Engineer: The target is a bacterial Pleckstrin homology domain-containing protein from Aurantimicrobium: MPVVTLTNSTLHVEMSFWERVGSLSSNISIPLTSVVHATDDPTFIRHGLGFRVGGTGMPGFIAEGHFRKNGNRIFANWRRGEQVIVIELQGQKWDKLAIGCTDAKALATEINTAIAGLANN

The starting antibody Fv is: VH: QVQLVQSGAEVKKPGASVKVSCKASGYTFTDSAINWVRQAPGQGLEWMGWITNDSGYTNYAQKVQGRVTMTADTSTSTAYMDLRSLRSDDTAVYYCARLGEGDDDGDSLIIDVWGQGTTVTVSS VL: DIVMTQTPLSLSVTPGQPASISCKSSQSLEELNPDTGLYWYLQKPGQPPQLLIYEVSNRFSGVPDRFSGSGSGTDFTLKISRVEAEDVGIYYCMQFADLPLTFGQGTKVEIK

Predicted starting complex, target first:
Amino acid sequence: MPVVTLTNSTLHVEMSFWERVGSLSSNISIPLTSVVHATDDPTFIRHGLGFRVGGTGMPGFIAEGHFRKNGNRIFANWRRGEQVIVIELQGQKWDKLAIGCTDAKALATEINTAIAGLANN
Amino acid sequence: QVQLVQSGAEVKKPGASVKVSCKASGYTFTDSAINWVRQAPGQGLEWMGWITNDSGYTNYAQKVQGRVTMTADTSTSTAYMDLRSLRSDDTAVYYCARLGEGDDDGDSLIIDVWGQGTTVTVSS
Amino acid sequence: DIVMTQTPLSLSVTPGQPASISCKSSQSLEELNPDTGLYWYLQKPGQPPQLLIYEVSNRFSGVPDRFSGSGSGTDFTLKISRVEAEDVGIYYCMQFADLPLTFGQGTKVEIK
């Protein structure tokens, strides 16, 4: 399962070797100034990804790779049984990240709080 | 040291099959994938496919789909490439190559270690 | 399949002089994969290929700093700041933005 972490000014998505192979991607690092918001959207894997242009897909079980929907570039790394956090970005190579995690609501709150801290300056 | 050692040269007739072995050492075989790449005489490099050594999942190039089988034996840390229904244009050097990772911040995927190559000659 | 086109196909260089090799993809690698996935290999005479550059510009461990990679989109370049005798061989670009992996035709570098 991918690990999403925040450092002072950076959001990180750290993936195992097999998760990187399955998604055809390196680990991801995003400046927090480029993060618009995060949501816990349990339907996103089924309804929000669009079509897969690369990586590994097994509908209902695995979404790992590069997706396109309405001109948006979407990275997903999720397996059945995981919750999903959806992270909207601006000015980055990805427009959205859909990442498997253990507690999507808690993680979304943590990310959105960090973003709100940047906006108060 | 990480090393891939391949089986010796083969001479085959059209219609035969060849099975090339690739023995890995110096790393955990099940934590990686093996690519197969061939090079016809005086020609460039052509990717044939890969196998994930732990799960046995394969991805084959369309050009060889249906004629190739890639396998991995985790007990001997050895990958195999079996090419069937050989033709003269299958004459090439066949390389195995490890899918590894770079030391950059993103742990990029790389093909870093190559076997010495196995010459397969198909002639009547 | 993504077609990789190298130019020139052959290059004869005076020792100590720079060399430049171009690689053009049939599709934007960055649009397919934001990591780009552009690699450079050297195949010395009688040897298997060896990795020089990964992900456009990252020098692989042990590769001399006279080798550098650059580019974006469809256009990529390998530069050798000062060609040495040990640099003789065939240089290949490879894309790993998408499967199947595809290589350029190769550029043979010789010392004149």

Where does it sit?

Analyst: On a target helix bearing F17, W18, R20 and V21, the loop from L24 to N27, and neighbours including H66, R68, K93 and W94. Binder residues are marked VH or VL, numbered sequentially along each chain. All structures and outcomes here are computed, with no binding measured.

Engineer: Is VL A97L, in CDR-L3, a tighter or looser binder than the start?

Analyst: Much looser, by prediction. The alanine only grazes target L24, and with leucine no reliable complex emerges. The extra bulk may disturb the binder's loop.

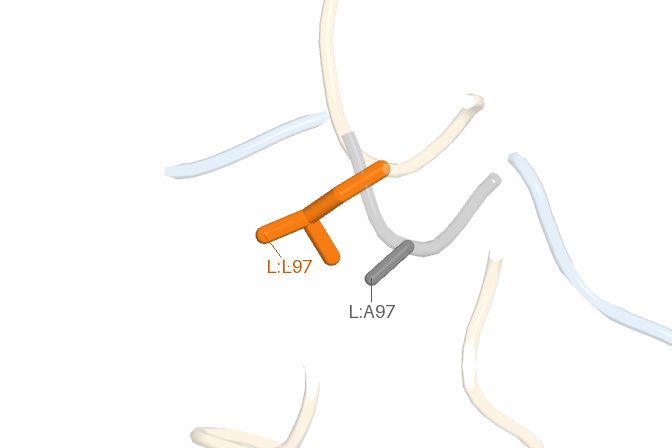
VL A97L, with the old side chain gray and the new orange; target residues, blue in these close-ups, are too distant to appear. In every panel, a dashed line is a polar contact in that particular model; the description keeps to bonds found in a majority of the models.

Engineer: Does VH D31F+S32N+N53P+L109G reduce binding?

Analyst: Yes, predicted binding drops sharply. The first three positions skim the target helix, while VH L109 in CDR-H3 rests against F17, R20 and V21. Glycine removes that hydrophobic side chain, a plausible but unisolated cause.

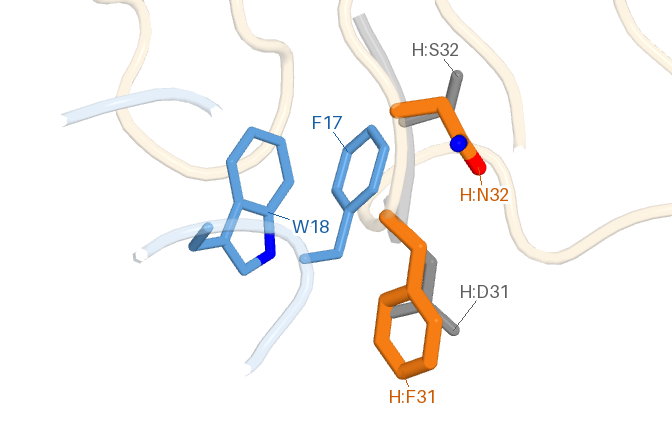
VH D31F+S32N laid onto the earlier pose, beside target F17 and W18.

Engineer: How does VH S108D + VL L99D compare?

Analyst: It probably underperforms badly, with no dependable pose. VH S108 brushes target S26, and VL L99 in CDR-L3 covers L24. A charge against that hydrophobic residue could be costly.

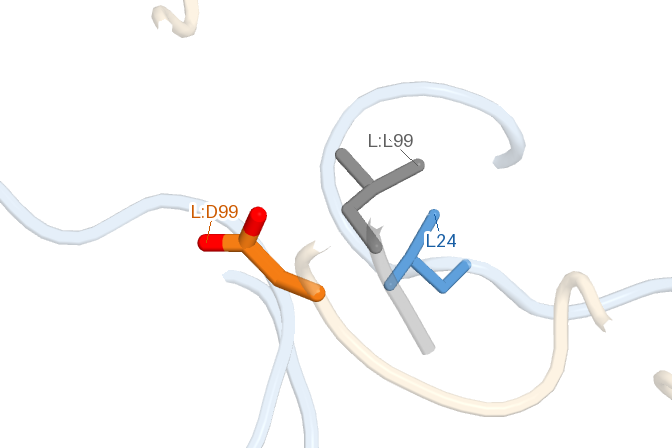
VL L99D beside target L24.

Engineer: Does VH G106Y+L109I + VL D98Q+L99V improve binding?

Analyst: No, predicted binding declines steeply. VH G106 hydrogen-bonds through its backbone to target N27, perhaps in a shape tyrosine cannot adopt. Both leucines also become beta-branched, which may spoil their packing. VL D98 has only marginal contacts.

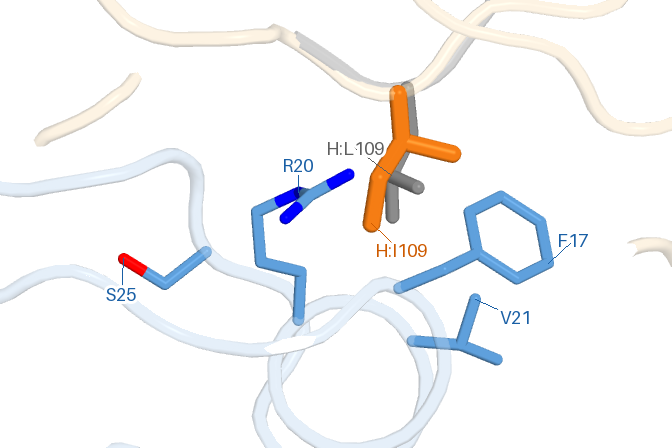
VH L109I with target F17, R20, V21 and S25.

Engineer: If we make VH S32Y, in CDR-H1, do we lose affinity?

Analyst: No, we are predicted to gain it. Serine barely reaches target F17 and W18, whereas tyrosine lies against F17. VH A33 also settles against W18, and VL D35 against S26, so a closer overall fit may be responsible. This becomes the parent sequence.

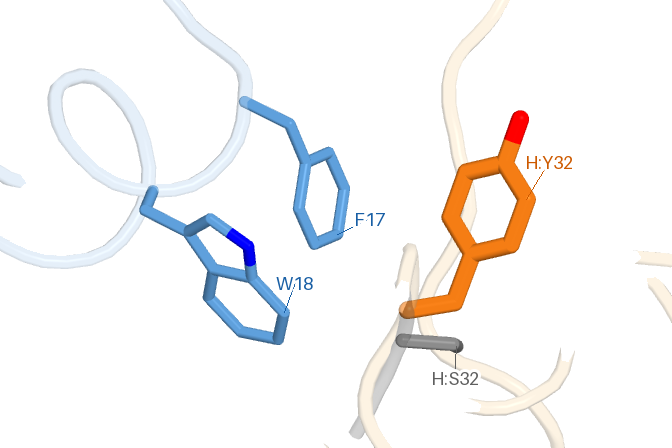
VH S32Y beside target F17 and W18.

Engineer: Is VL L32F+N33S, in CDR-L1, tighter or looser than that parent?

Analyst: Far looser in the prediction. In the parent, the VL L32 backbone bonds to target H66, while VL N33 touches H66 and bonds to the L24 backbone. Serine may be too short to bridge them, or phenylalanine too large.

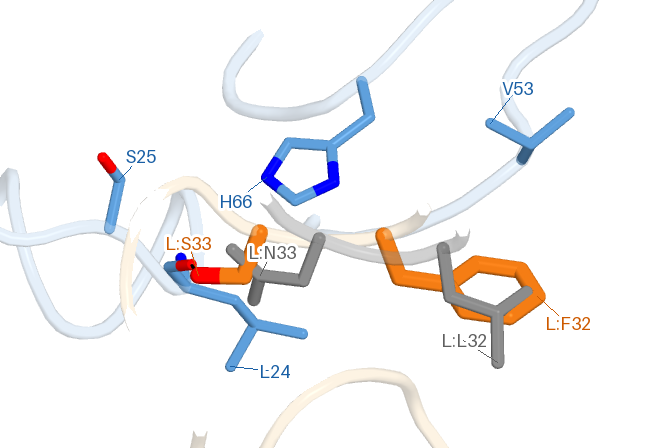
VL L32F+N33S with target L24, S25, V53 and H66.

Engineer: Does VL E30L+F96W reduce binding?

Analyst: Yes, it is predicted to fall greatly, and the pose becomes uncertain. VL E30 only skirts target K93, and VL F96 lies near L24. These light contacts do not explain so large a loss.

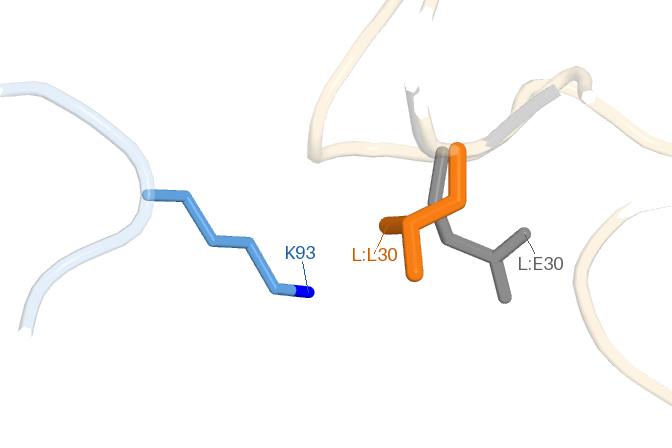
VL E30L beside target K93.

Engineer: How do you rate VH T52S+S108G+L109Y + VL L32F?

Analyst: It probably falls far short of the parent. VH T52 in CDR-H2 loses a methyl group beside target W18, and glycine may loosen CDR-H3. Both leucines become bulkier aromatics, possibly crowding the target helix and H66.

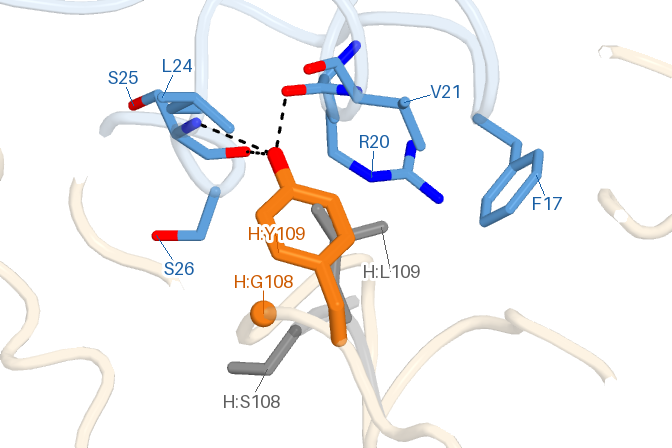
VH S108G+L109Y with target F17, R20, V21 and L24 to S26.

Engineer: Is binding improved by VH N53A+D54Y+L99T + VL D35N?

Analyst: No, the model predicts a heavy decline. VH N53 and D54 border target W18, VH L99 covers F17 and V21, and VL D35 hydrogen-bonds to S26. Threonine offers less hydrophobic surface and asparagine is a weaker acceptor, but their effects cannot be separated.

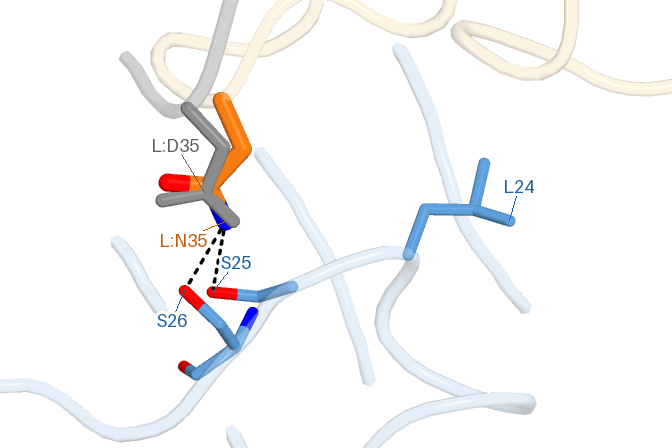
VL D35N with target L24, S25 and S26.

Engineer: Do we lose affinity with VH T30H+Y32K?

Analyst: No, predicted affinity is about the same. Histidine, like threonine, just grazes target W18. Lysine gives up the tyrosine's packing on F17, and a bond from VH G106 to N27 disappears, so neither contact looks essential. The parent sequence stays.

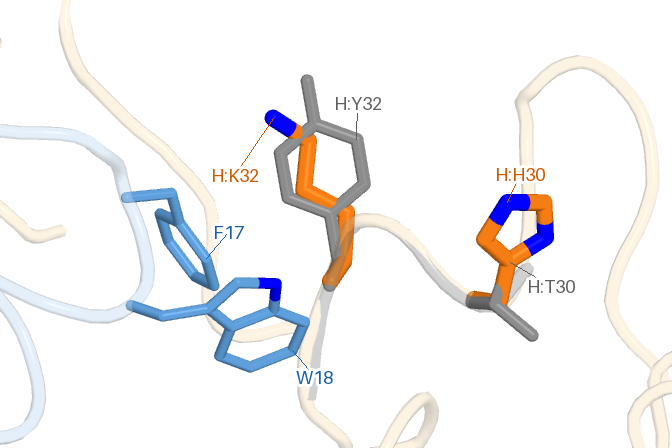
VH T30H+Y32K beside target F17 and W18.

Engineer: Tighter or looser with VH L99I + VL N33Y?

Analyst: Predicted to be much looser, without a trustworthy complex. Isoleucine reshapes the CDR-H3 contact with target F17 and V21. Tyrosine removes the small amide that bonds to the L24 backbone, and may not fit beside H66.

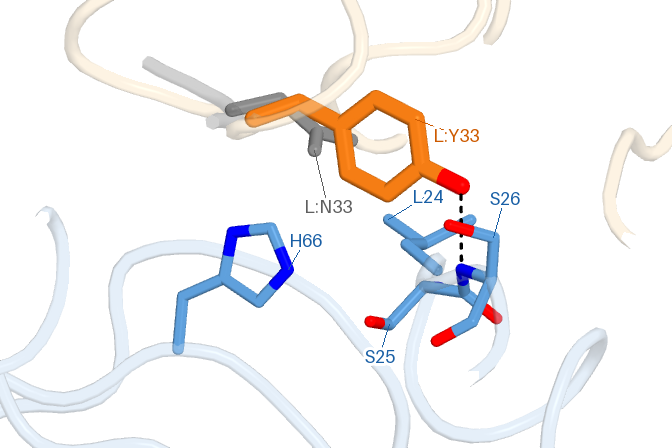
VL N33Y with target L24, S25, S26 and H66.

Engineer: Does VH A33Y+G106D+L109D + VL L32I reduce binding?

Analyst: Yes, severely, by prediction. A large ring replaces the alanine against target W18, and a charge replaces the leucine against F17 and V21. Either could be disruptive, as could altering the backbone contacts with N27 and H66.

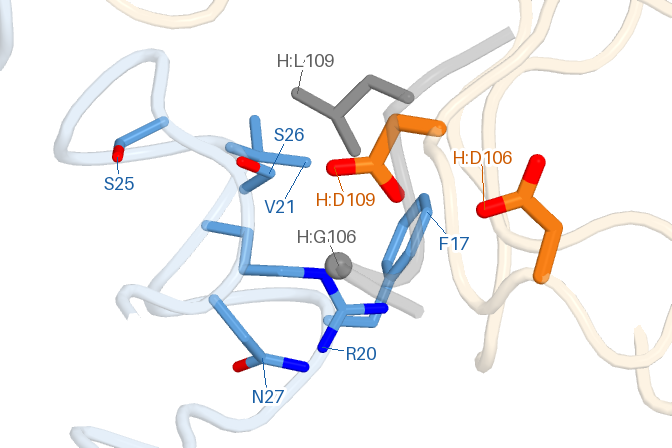
VH G106D+L109D laid onto the earlier pose, with target F17, R20, V21 and S25 to N27.

Engineer: How does VH E101G+G106D, in CDR-H3, compare?

Analyst: It probably does far worse. VH E101 touches target F17 and forms a salt bridge with R20, which glycine cannot do. Moving a glycine within the loop may also upset its backbone bonds to N27.

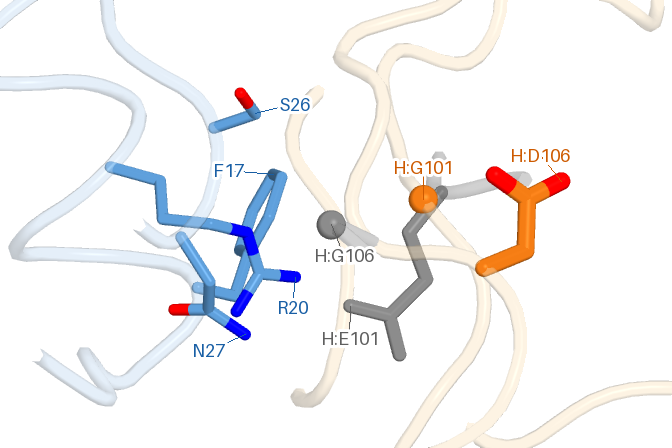
VH E101G+G106D with target F17, R20, S26 and N27.

Engineer: Does VH Y57R + VL D98Q improve binding?

Analyst: Yes, predicted binding improves, though the contacts do not show why. Neither residue at VH 57, in CDR-H2, holds a steady contact, and VL 98 still only brushes target L24 and V53. VL D35 even loses its packing on S26. Both swaps enter the parent sequence.

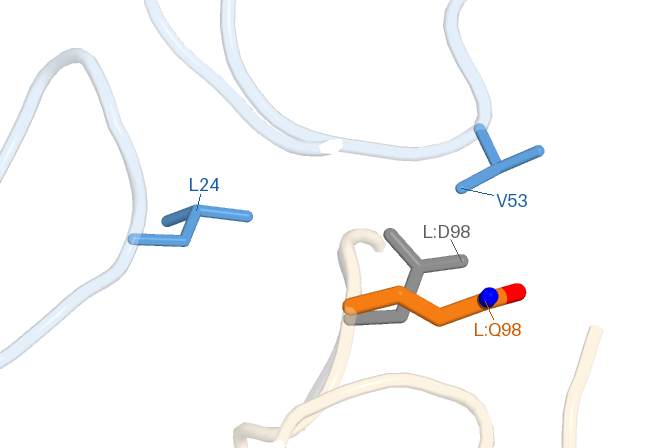
VL D98Q beside target L24 and V53.

Engineer: If we make VH D103E, do we lose affinity?

Analyst: No, it is expected to hold. Neither acid at this CDR-H3 position contacts the target steadily, so the extra length probably matters little. The parent is unchanged.

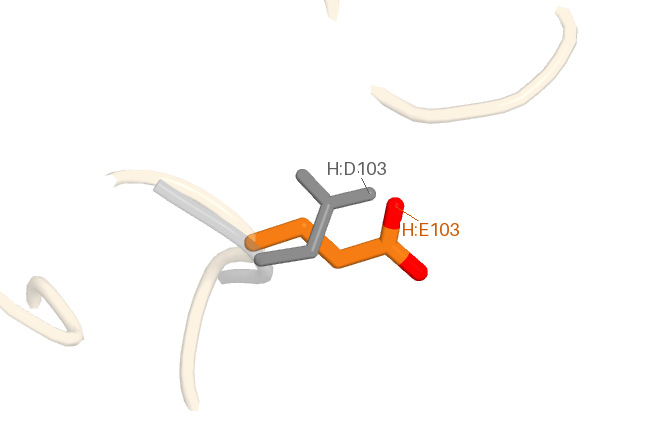
VH D103E, with no target residue close enough to draw.

Engineer: Is VH T52N+E101N+D103E + VL F96R tighter or looser?

Analyst: Tighter, in the prediction. VL R96 keeps the packing on target L24 and adds a hydrogen bond to its backbone. VH N101 trades the R20 salt bridge for a hydrogen bond, and VH N52 stays against W18.

Elsewhere, VH R57 gains a salt bridge with target E64, VH W50 reaches L24, and VH D107 packs against R20. These gains may outweigh reduced packing on F17 and a lost bond from VH D54 to W18. No single swap earns the credit, and all four carry forward.

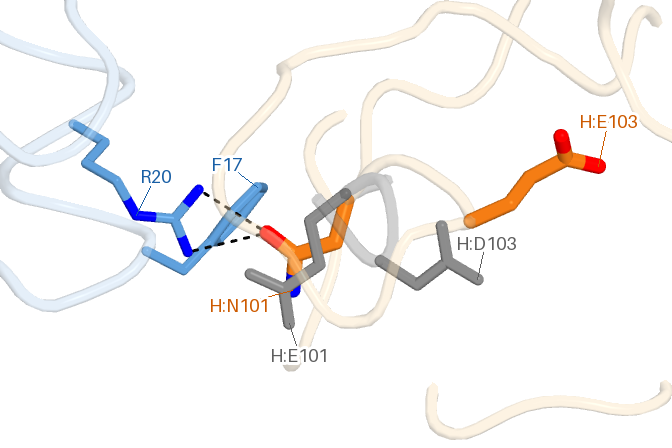
VH E101N+D103E beside target F17 and R20.

Engineer: Does VH N52I+R57Y + VL D35F+Q98D reduce binding?

Analyst: Yes, predicted binding falls a long way. VH I52 still meets target W18, but VH Y57 forfeits the E64 salt bridge, and VL D98 lacks the glutamine's bond to the V53 backbone. VL F35 spreads onto I28, H66 and W94 but loses the hydrogen bonds to S26. Broader packing apparently cannot replace these polar contacts.

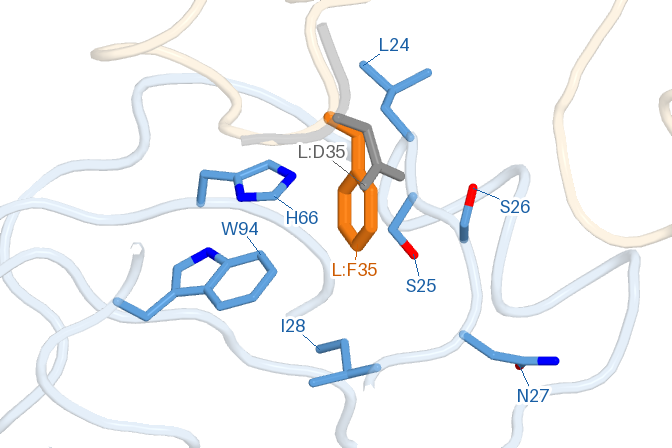
VL D35F with target L24 to I28, H66 and W94.

Engineer: Which design comes out best?

Analyst: The one with VH S32Y+T52N+Y57R+E101N+D103E + VL F96R+D98Q, predicted to be far better than the start, with a confident interface: VH: QVQLVQSGAEVKKPGASVKVSCKASGYTFTDYAINWVRQAPGQGLEWMGWINNDSGRTNYAQKVQGRVTMTADTSTSTAYMDLRSLRSDDTAVYYCARLGNGEDDGDSLIIDVWGQGTTVTVSS VL: DIVMTQTPLSLSVTPGQPASISCKSSQSLEELNPDTGLYWYLQKPGQPPQLLIYEVSNRFSGVPDRFSGSGSGTDFTLKISRVEAEDVGIYYCMQRAQLPLTFGQGTKVEIK

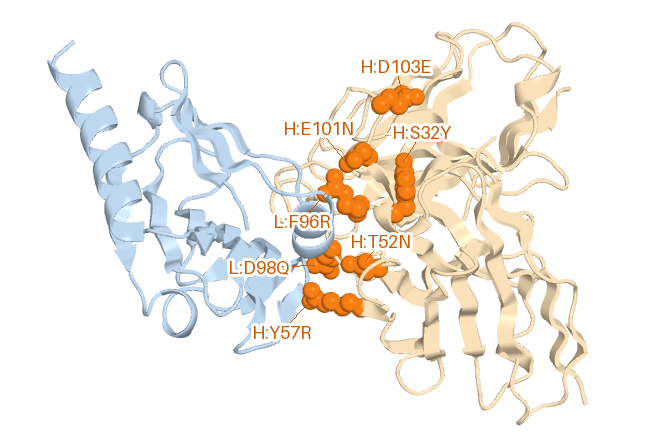
The final complex, with the target pale blue, the binder pale orange and the changed side chains as orange spheres.

Engineer: What does this target want from a binder?

Analyst: The predictions favor hydrophobic cover over its helix and L24: VH L109 on F17, R20 and V21, VH L99 on V21, VH W50 on V21 and L24, VL L99 on L24, and compact VH A33 on W18.

Around that, they favor well-placed polar groups. VL N33 and R96 bond to the target's L24 backbone, VL D35 to S26, and VL Q98 to the V53 backbone. VH D107 bonds to N27, VH N101 to R20, and VH R57 pairs with E64. VH 103 accepts either acid, and VH 32 appears tolerant.

They disfavor enlarging VL A97, and every design replacing VH L99, G106 or L109, or VL L32, N33, D35 or L99, fares far worse. Those all involve several swaps, so they are cautions about each position rather than proof. Avoid putting charges in place of the packing leucines or trading hydrogen bonds for bulk.